# Substitutions in a minibinder against CoA pyrophosphatase

The target is CoA pyrophosphatase from Pseudomonadota.

Target sequence: MVRGDAHMPAAVLVPLVLRDDAASVLLTRRTDHLHHHPGQISFPGGRVEKGDASPVATALRETQEEIGLGADRVELIGALPDYFTGTGFRVTPVVGLVHPPFELTLDTFEVAEAFEVPLSHFLDPANHLRHSLEIEGRTRHFHAMPYGDYYIWGATAGMLMSLYRVMTEVDPVRS

Starting binder: GLEEVERKIDELEAIVKTGNFDKKKVLAEAHAILDPLLKGEYGYSDEVQRLTAKMLRVHMMAYGIKPANQ

Here is the predicted structure of the unmutated complex.
């Protein structure tokens, strides 16, 4: 088999908190042991490990470890297409509903805070910024979706774009 | 196979689009379809990914979760 194009499998939970028929997205801000790039915003998740029966298992395990939200608190409702990062990961985004009340217990070694952003913010295309960066004569594009002081970008914004597309697209005709 | 799975998803989607449905019954059926897909019982092909995304839309409609512009 041809080598070289392998992506490392990972999974995240896209947690939607449902409050009175309005949903918000639960996100984390991760710590950095060296603190050179604080404030990176992501979904709870991580690399698939030996013993994970599925990407769902990875997403739920990492969520419990990072923010203390147990699998029994999460209603799985679907998944988004795999997202391929520029850093060599294939991320499976699993979508789950979380119904209040619930309590989080953050692993403060890895997670500085957890916070909610209204889903409507990410579903409004006025909030979808598109940037380009020239590196060695090549143009790279990425999305950003700032919310207050939170700068949501990169793979996280990419997966939120995928969620937006799933929710707003007209169903194609299929045979 | 996956053709039967998709027909079941399409039936649920048609039901939720009416706006007149038994939410508990629809959600129970939706979860029964989704669980094997997420656990990899049909593999992880592009087609399975498309179906899990379709199920996401069905669940969102059943819960009344809409795009921002209403």
């Amino acid at each position: 088999m041809v080598r070289g194009d392998a992506h490392m499998p990972a999974a995240v939970l896209v947690p939607l908190v449902l409050r009175d028929d309005a949903a918000s997205v639960l996100l984390t801000r991760r710590t950095d042991h060296l603190h050179h790039h604080p404030g990176q915003i992501s979904f709870p998740g991580g690399r698939v490990e030996k013993g994970d029966a599925s990407p769902v298992a990875t997403a739920l395990r990492e969520t419990q470890e990072e923010i203390g939200l147990g699998a029994d608190r999460v209603e799985l409702i679907g998944a988004l297409p795999d997202y391929f990062t520029g850093t060599g990961f294939r991320v499976t985004p699993v979508v789950g509903l979380v119904h209040p009340p619930f309590e989080l217990t953050l692993d403060t070694f890895e997670v500085a805070e957890a916070f909610e952003v209204p889903l409507s913010h990410f579903l409004d295309p006025a909030n979808h910024l598109r940037h380009s960066l020239e590196i060695e004569g090549r143009t790279r594009h990425f999305h950003a979706m700032p919310y207050g002081d939170y700068y949501i970008w990169g793979a996280t914004a990419g997966m939120l774009m995928s969620l937006y597309r799933v929710m707003t697209e007209v169903d194609p005709v299929r045979s | 196979g996956l053709e039967e799975v998709e027909r079941k998803i399409d039936e649920l989607e048609a039901i939720v689009k009416t706006g007149n449905f038994d939410k508990k019954k629809v959600l129970a059926e939706a979860h029964a379809i989704l669980d094997p897909l997420l656990k990899g019982e049909y593999g992880y092909s592009d087609e399975v990914q498309r179906l899990t995304a379709k199920m996401l839309r069905v669940h969102m409609m059943a819960y009344g979760i809409k795009p921002a512009n209403q």

Every structure and binding outcome described here is a computational prediction, not a measurement.

## Ala53Met and Tyr63Val

Both substitutions lie in the binder's third helix. Ala53 rests against the target's Val166, while Tyr63 contacts the target's Leu18, Leu97 and His99 and hydrogen-bonds to its Glu75.

The variant ranks level with the starting design, which remains the current lead. Met53 adds contact with the target's Pro81, and Val63 keeps only Leu18 and Leu97. A gain at one position may offset a loss at the other.

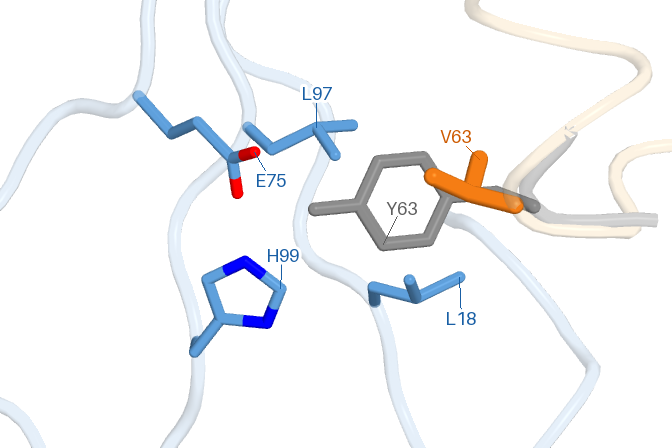
Tyr63Val beside target Leu18, Glu75, Leu97 and His99, with the old side chain gray, the new one orange and target residues blue. Each close-up shows one of several predicted models, with close polar atoms joined by dashes; the text follows the consensus of the predictions, so the two can differ.

## Lys39Gln and Pro67Phe

Lys39, in the binder's second helix, has no consistent partner. Pro67, in its C-terminal tail, touches the target's Thr168.

Computed binding holds steady, and the starting design stays. Gln39 also finds no partner, and Phe67 moves to the target's Met167, apparently trading one peripheral contact for another.

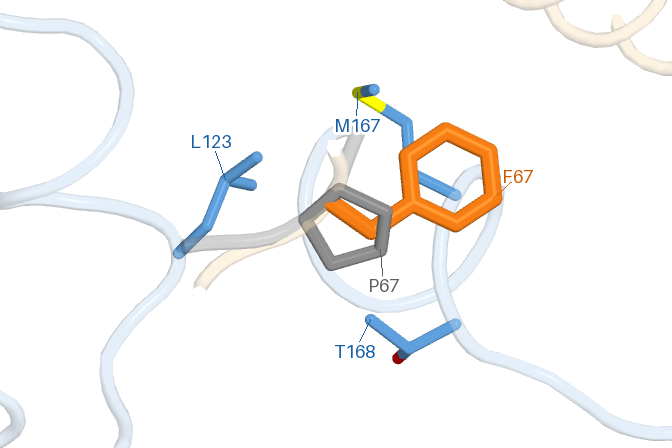
Pro67Phe with target Leu123, Met167 and Thr168.

## Leu38Trp and Ala53Leu

The binder's Leu38, in the second helix, sits against the target's Val56 and Leu76. Ala53 touches target Val166.

The modelled interface deteriorates sharply, and the pair is dropped. Both larger side chains reach more of the target, Trp38 adding Gly78, Ala79 and Val94, and Leu53 adding Leu80 and Pro81. However, the binder's Gln49 loses its hydrogen bond to the backbone of target Asp82. The combined bulk may disturb the fit.

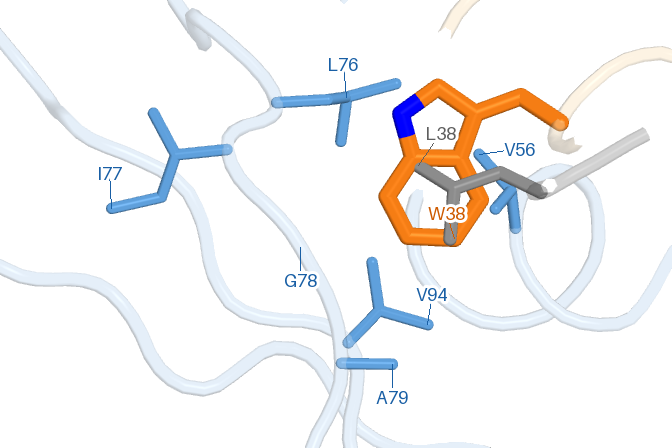
Leu38Trp with target Val56, Leu76, Ile77, Gly78, Ala79 and Val94.

## Leu27Lys and Thr52Lys

Leu27, in the binder's second helix, makes no lasting target contact. Thr52, in the third, lies against the target's Ala79.

This variant outperforms the starting design in silico and becomes the current lead. Lys27 forms a salt bridge with target Glu75, and Lys52 with target Asp82. The binder shifts, bringing its Gln49 and Ala53 against the target's Pro81. Matching acidic groups at both ends of the site probably helps, though the lysines' separate contributions are unknown.

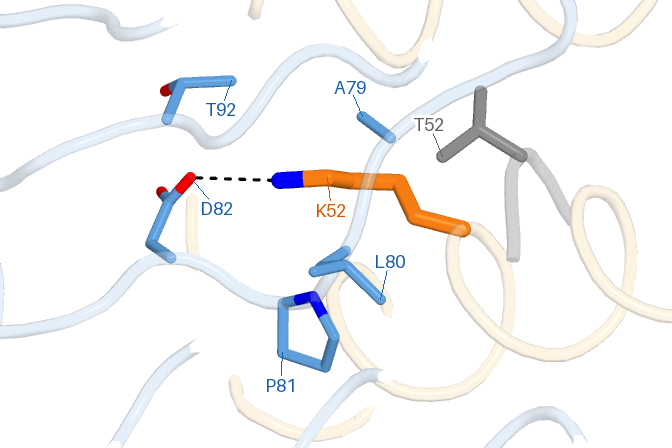
Thr52Lys with target Ala79, Leu80, Pro81, Asp82 and Thr92.

## Gln49Phe and Ile65Val

Gln49, in the binder's third helix, touches the target's Pro81 and hydrogen-bonds to both the backbone and side chain of Asp82. Ile65, in the tail, contacts target Leu18 and Leu97.

The variant ranks far below the current lead. Phe49 lies against the target's Leu80 and Pro81 but cannot replace the hydrogen bonds, and the shorter Val65 loses Leu97. Either loss could contribute.

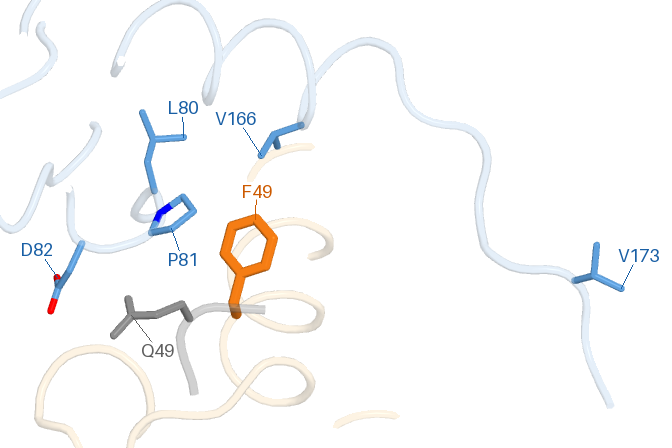
Gln49Phe with target Leu80, Pro81, Asp82, Val166 and Val173.

## His31Thr

In the binder's second helix, His31 touches the target's Leu76 and hydrogen-bonds to its backbone.

The ranking barely moves, and histidine stays. Thr31 makes no regular contact with the target, which suggests that this hydrogen bond is dispensable.

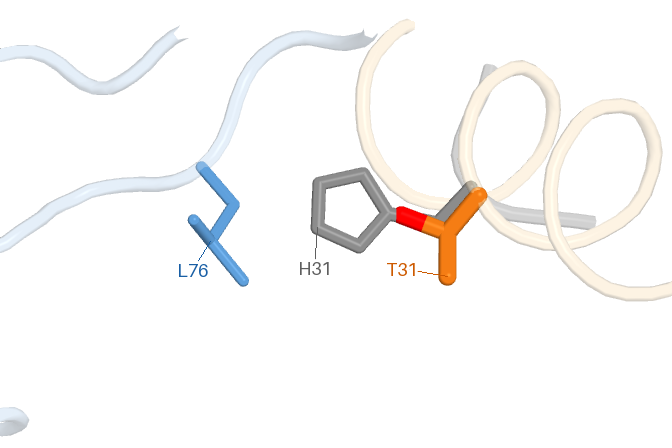
His31Thr with target Leu76.

## Arg57Glu

Arg57, in the binder's third helix, rests against the target's Val166 and Glu169.

Computed binding goes down, so arginine is retained. Glu57 puts a negative charge close to target Glu169, the binder shifts, and both lysine salt bridges disappear. Repulsion is a likely cause, along with the loss of arginine's contact with Val166.

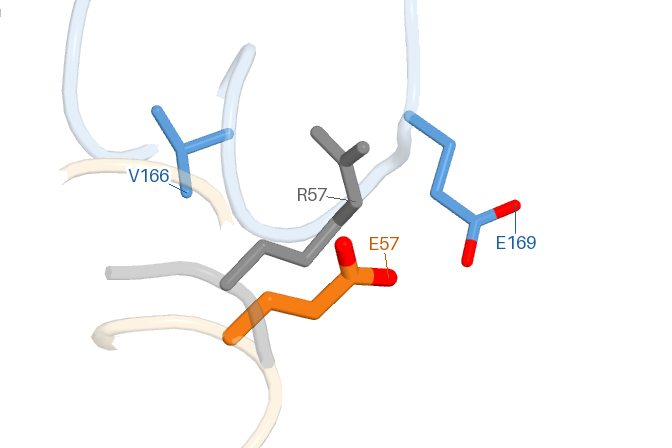
Arg57Glu with target Val166 and Glu169.

## Leu38Val and Met60Trp

The binder's Leu38 now only grazes the target's Pro55, Val56 and Ala79. Met60, in the third helix, nestles against target Leu163 and Met167.

The pair underperforms badly in silico and is discarded. The binder docks differently, with Trp60 on the target's Ile77, Gly78, Leu80, Val95 and Val166, and Val38 over by its Thr168. Tryptophan may be too large for methionine's place, although valine's role cannot be separated out.

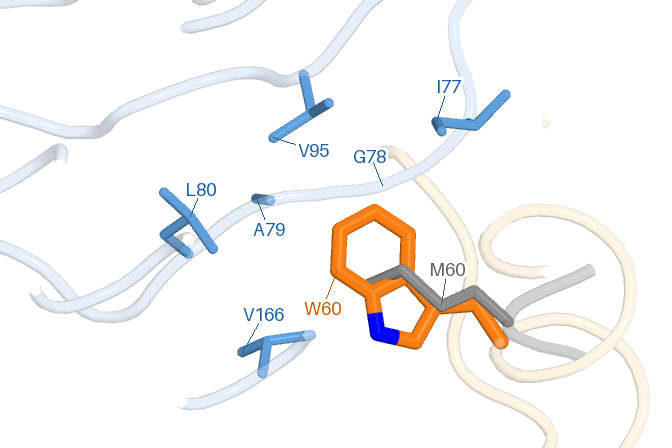
Met60Trp with target Ile77, Gly78, Ala79, Leu80, Val95 and Val166, the old binder superimposed on the new pose.

## Gln49Trp

This substitution replaces only the binder's Gln49, which touches target Pro81 and hydrogen-bonds to Asp82.

It is predicted to destabilize the complex, and glutamine stays. Trp49 contacts the target's Leu80 and Pro81 without bonding to Asp82, and the binder moves enough to break Lys52's salt bridge. As with phenylalanine, a ring seems a poor exchange for the amide.

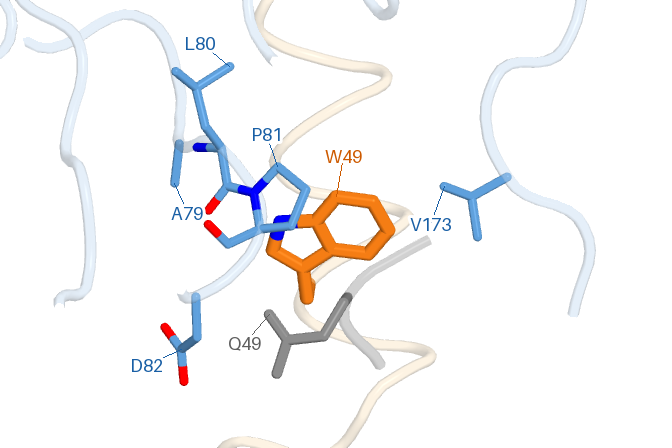
Gln49Trp with target Ala79, Leu80, Pro81, Asp82 and Val173.

## His59Met

His59, in the binder's third helix, leans on the target's Ile77 and hydrogen-bonds to its backbone.

The modelled interface improves, and this variant becomes the current lead. Met59 gives up the hydrogen bond but stays against Ile77, whose hydrocarbon side chain may prefer a flexible, nonpolar neighbor. Elsewhere, the binder's Tyr44 gains contact with target Gly4 and a hydrogen bond to Arg90.

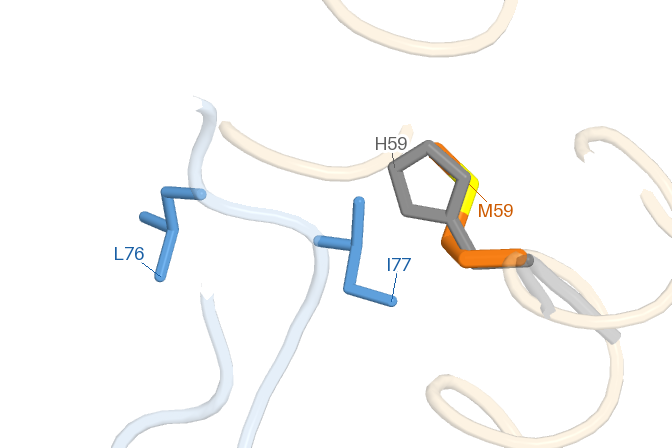
His59Met with target Leu76 and Ile77.

## Gln49Asn and Ala53Glu

The binder's Gln49 hydrogen-bonds to target Asp82, and Ala53, a helical turn away, touches target Pro81.

Computed binding falls steeply, and neither substitution is kept. Asn49 touches Pro81 but loses the bonds to Asp82. Glu53 lies against the target's Pro81 and Val166, nonpolar surroundings that probably suit a charge poorly.

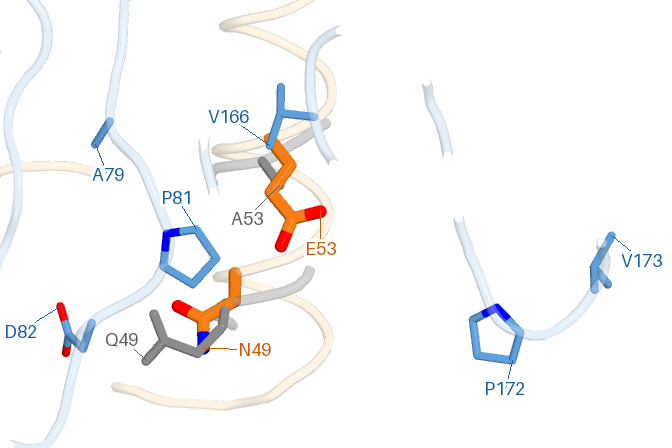
Gln49Asn and Ala53Glu with target Ala79, Pro81, Asp82, Val166, Pro172 and Val173.

## Gln49Asn

Here the binder's Gln49, partner to target Pro81 and Asp82, is shortened while Ala53 stays in place.

The variant ranks alongside the current lead, which is unchanged. Asn49 touches both target residues and preserves the hydrogen bond to the Asp82 backbone, which appears to be enough. This points to Glu53, alone or combined with asparagine, as the source of the previous drop.

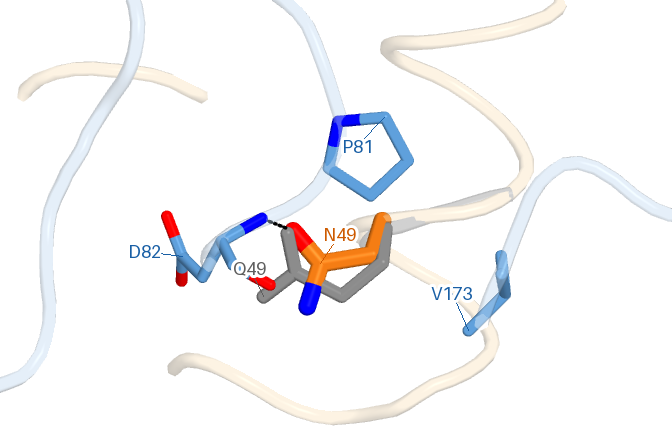
Gln49Asn with target Pro81, Asp82 and Val173.

## Gln49Tyr and Arg57Gly

The binder's Gln49 bonds to the backbone and side chain of target Asp82. Arg57 touches target Val166 and hydrogen-bonds to its backbone.

This pair ranks lower and is set aside. Tyr49 still hydrogen-bonds to Asp82, though not to its backbone, and Gly57 hardly reaches Val166. The binder shifts and loses Lys27's salt bridge. Both lost backbone bonds may matter, and glycine also tends to weaken helices.

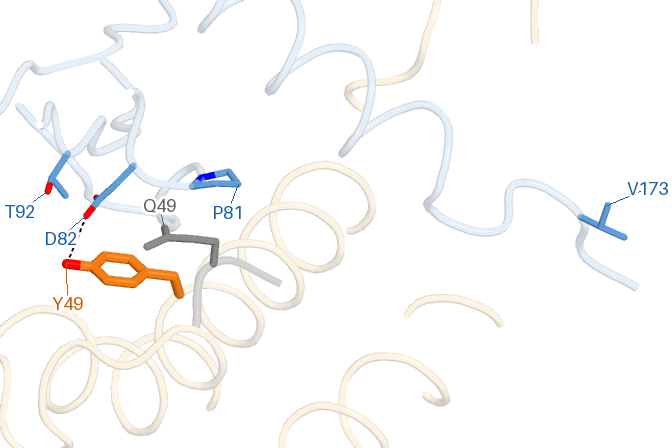
Gln49Tyr with target Pro81, Asp82, Thr92 and Val173.

## Lys39Arg and Tyr44Asn

The binder's Lys39 now touches target Ser54. Tyr44, in the loop before the third helix, contacts target Gly4 and hydrogen-bonds to Arg90.

The modelled interface is neither better nor worse, so the current lead stands. Arg39 has no stable partner, while Asn44 hydrogen-bonds to target Asp82. Either tyrosine's contacts matter little or the new bond compensates.

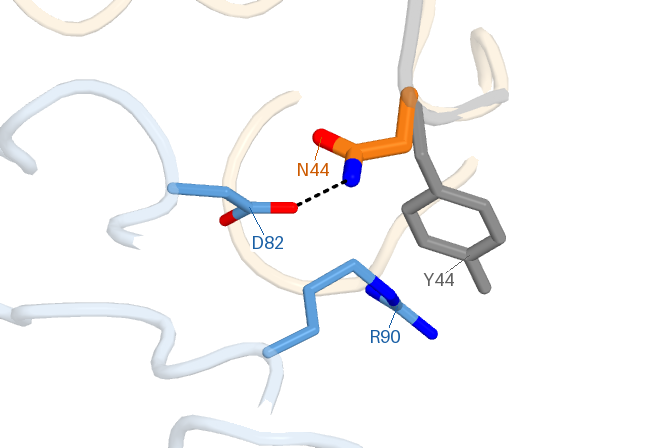
Tyr44Asn with target Asp82 and Arg90, the old binder superimposed on the new pose.

## Leu34Asp and Pro67Lys

Leu34, in the binder's second helix, just brushes the target's Ile77 and Gly78. Pro67 contacts target Met167 and Thr168.

Computed binding is essentially unchanged, and the pair is not adopted. Asp34 remains marginal, and Lys67 keeps only Thr168. Both positions seem peripheral enough to tolerate a charge.

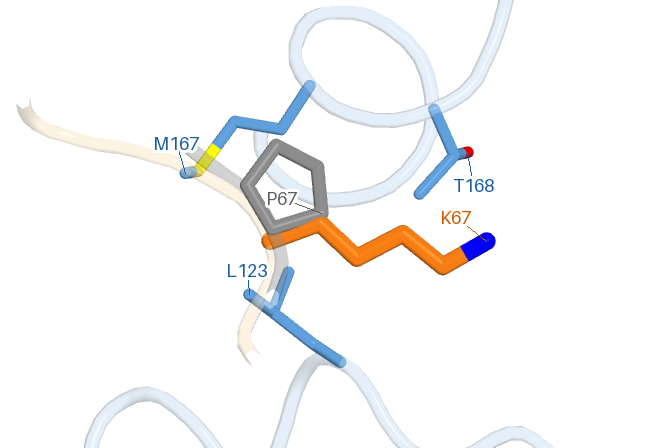
Pro67Lys with target Leu123, Met167 and Thr168.

## Leu38Ile

The binder's Leu38 makes only glancing contact with the target's Pro55, Val56, Ala79 and Thr92.

The variant ties with the current lead, so leucine stays. Ile38 settles more firmly against Pro55, Val56 and Ala79, but this closer contact brings no evident benefit. Either similarly sized hydrophobic side chain seems to serve.

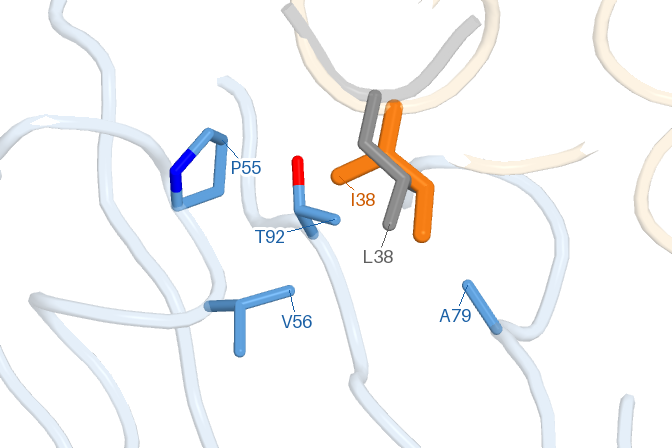
Leu38Ile with target Pro55, Val56, Ala79 and Thr92.

## Lys27Trp and Lys52Phe

The binder's Lys27 and Lys52 form salt bridges with target Glu75 and Asp82, respectively.

Replacing both is predicted to destabilize the complex severely, and the lysines are kept. The binder adopts another pose, with Trp27 by the target's Val166, Glu169 and Val170, and Phe52 on its Leu16, Leu18 and Leu97. The charge pairs probably help set the binder's orientation.

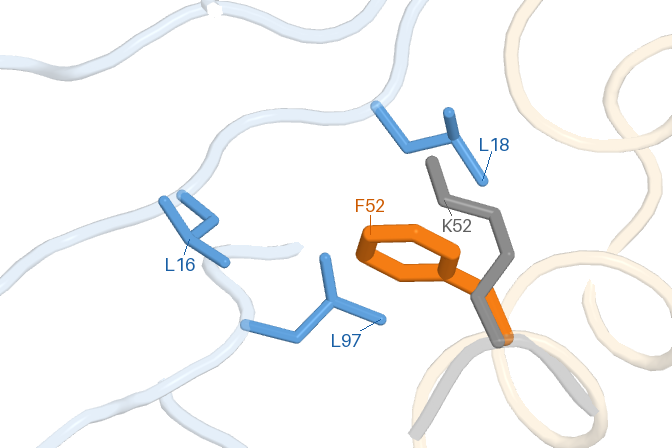
Lys52Phe with target Leu16, Leu18 and Leu97, the old binder superimposed on the new pose.

## Tyr44Gln and Lys52Phe

The binder's Tyr44 contacts target Gly4 and Arg90, and Lys52 pairs with target Asp82.

The variant ranks much lower and is not carried forward. Gln44 has no steady partner, and Phe52 lies on the target's Gly78 and Ala79. The binder shifts, losing Lys27's salt bridge too. Since an earlier variant tolerates losing Tyr44, Lys52Phe is the likelier cause, though it is never tested alone.

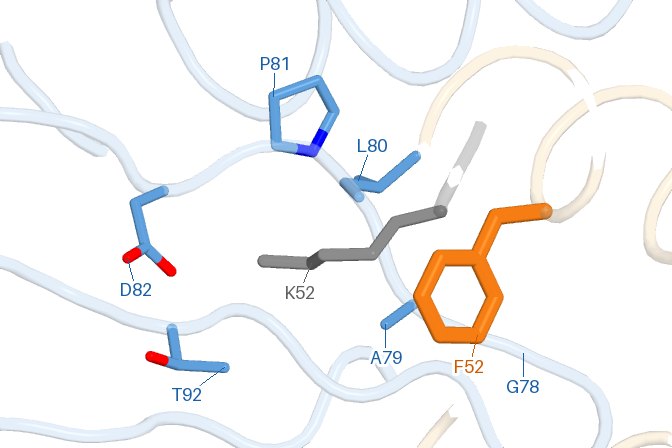
Lys52Phe with target Gly78, Ala79, Leu80, Pro81, Asp82 and Thr92.

## What this target wants from a binder

The best design carries Leu27Lys, Thr52Lys and His59Met. It ranks far above the starting design, and its interface is predicted with confidence.

Final binder: GLEEVERKIDELEAIVKTGNFDKKKVKAEAHAILDPLLKGEYGYSDEVQRLKAKMLRVMMMAYGIKPANQ

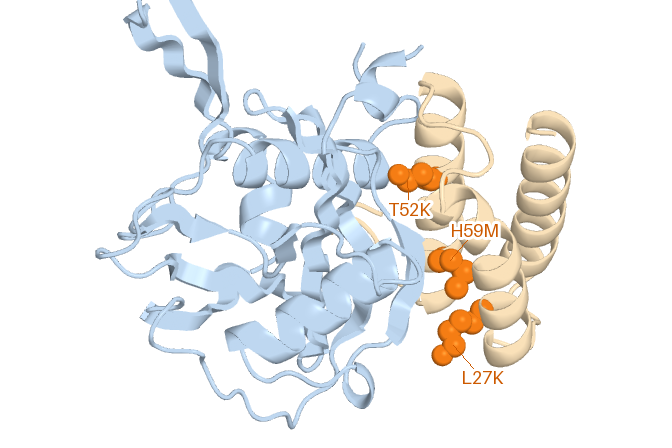
The final complex, with the target pale blue, the binder pale orange and side chains that differ from the start as orange spheres.

The predictions favor a nonpolar center, supplied by the binder's third helix. Leu56, never varied here, covers the target's Ile77, Gly78, Leu80, Val95 and Val166. Beside it, the binder's Met59 meets target Ile77, Met60 meets Met167, and the small Ala53 meets Pro81.

Around that center, they favor complementary polar groups: lysines at binder positions 27 and 52 for the target's Glu75 and Asp82, glutamine or asparagine at 49 for the Asp82 backbone, and arginine at 57 for the Val166 backbone. Binder positions 31, 34, 39 and 67 appear more forgiving, and 38 accepts leucine or isoleucine.

The models argue against aromatic rings at binder position 49 and an acid at 57, and probably against an acid at 53 or phenylalanine at 52. Tryptophan at 27, 38 or 60 is also suspect, although each appears only in a pair. Here, touching more of the target is a poorer guide to predicted binding than preserving the polar contacts that seem to hold the binder in place.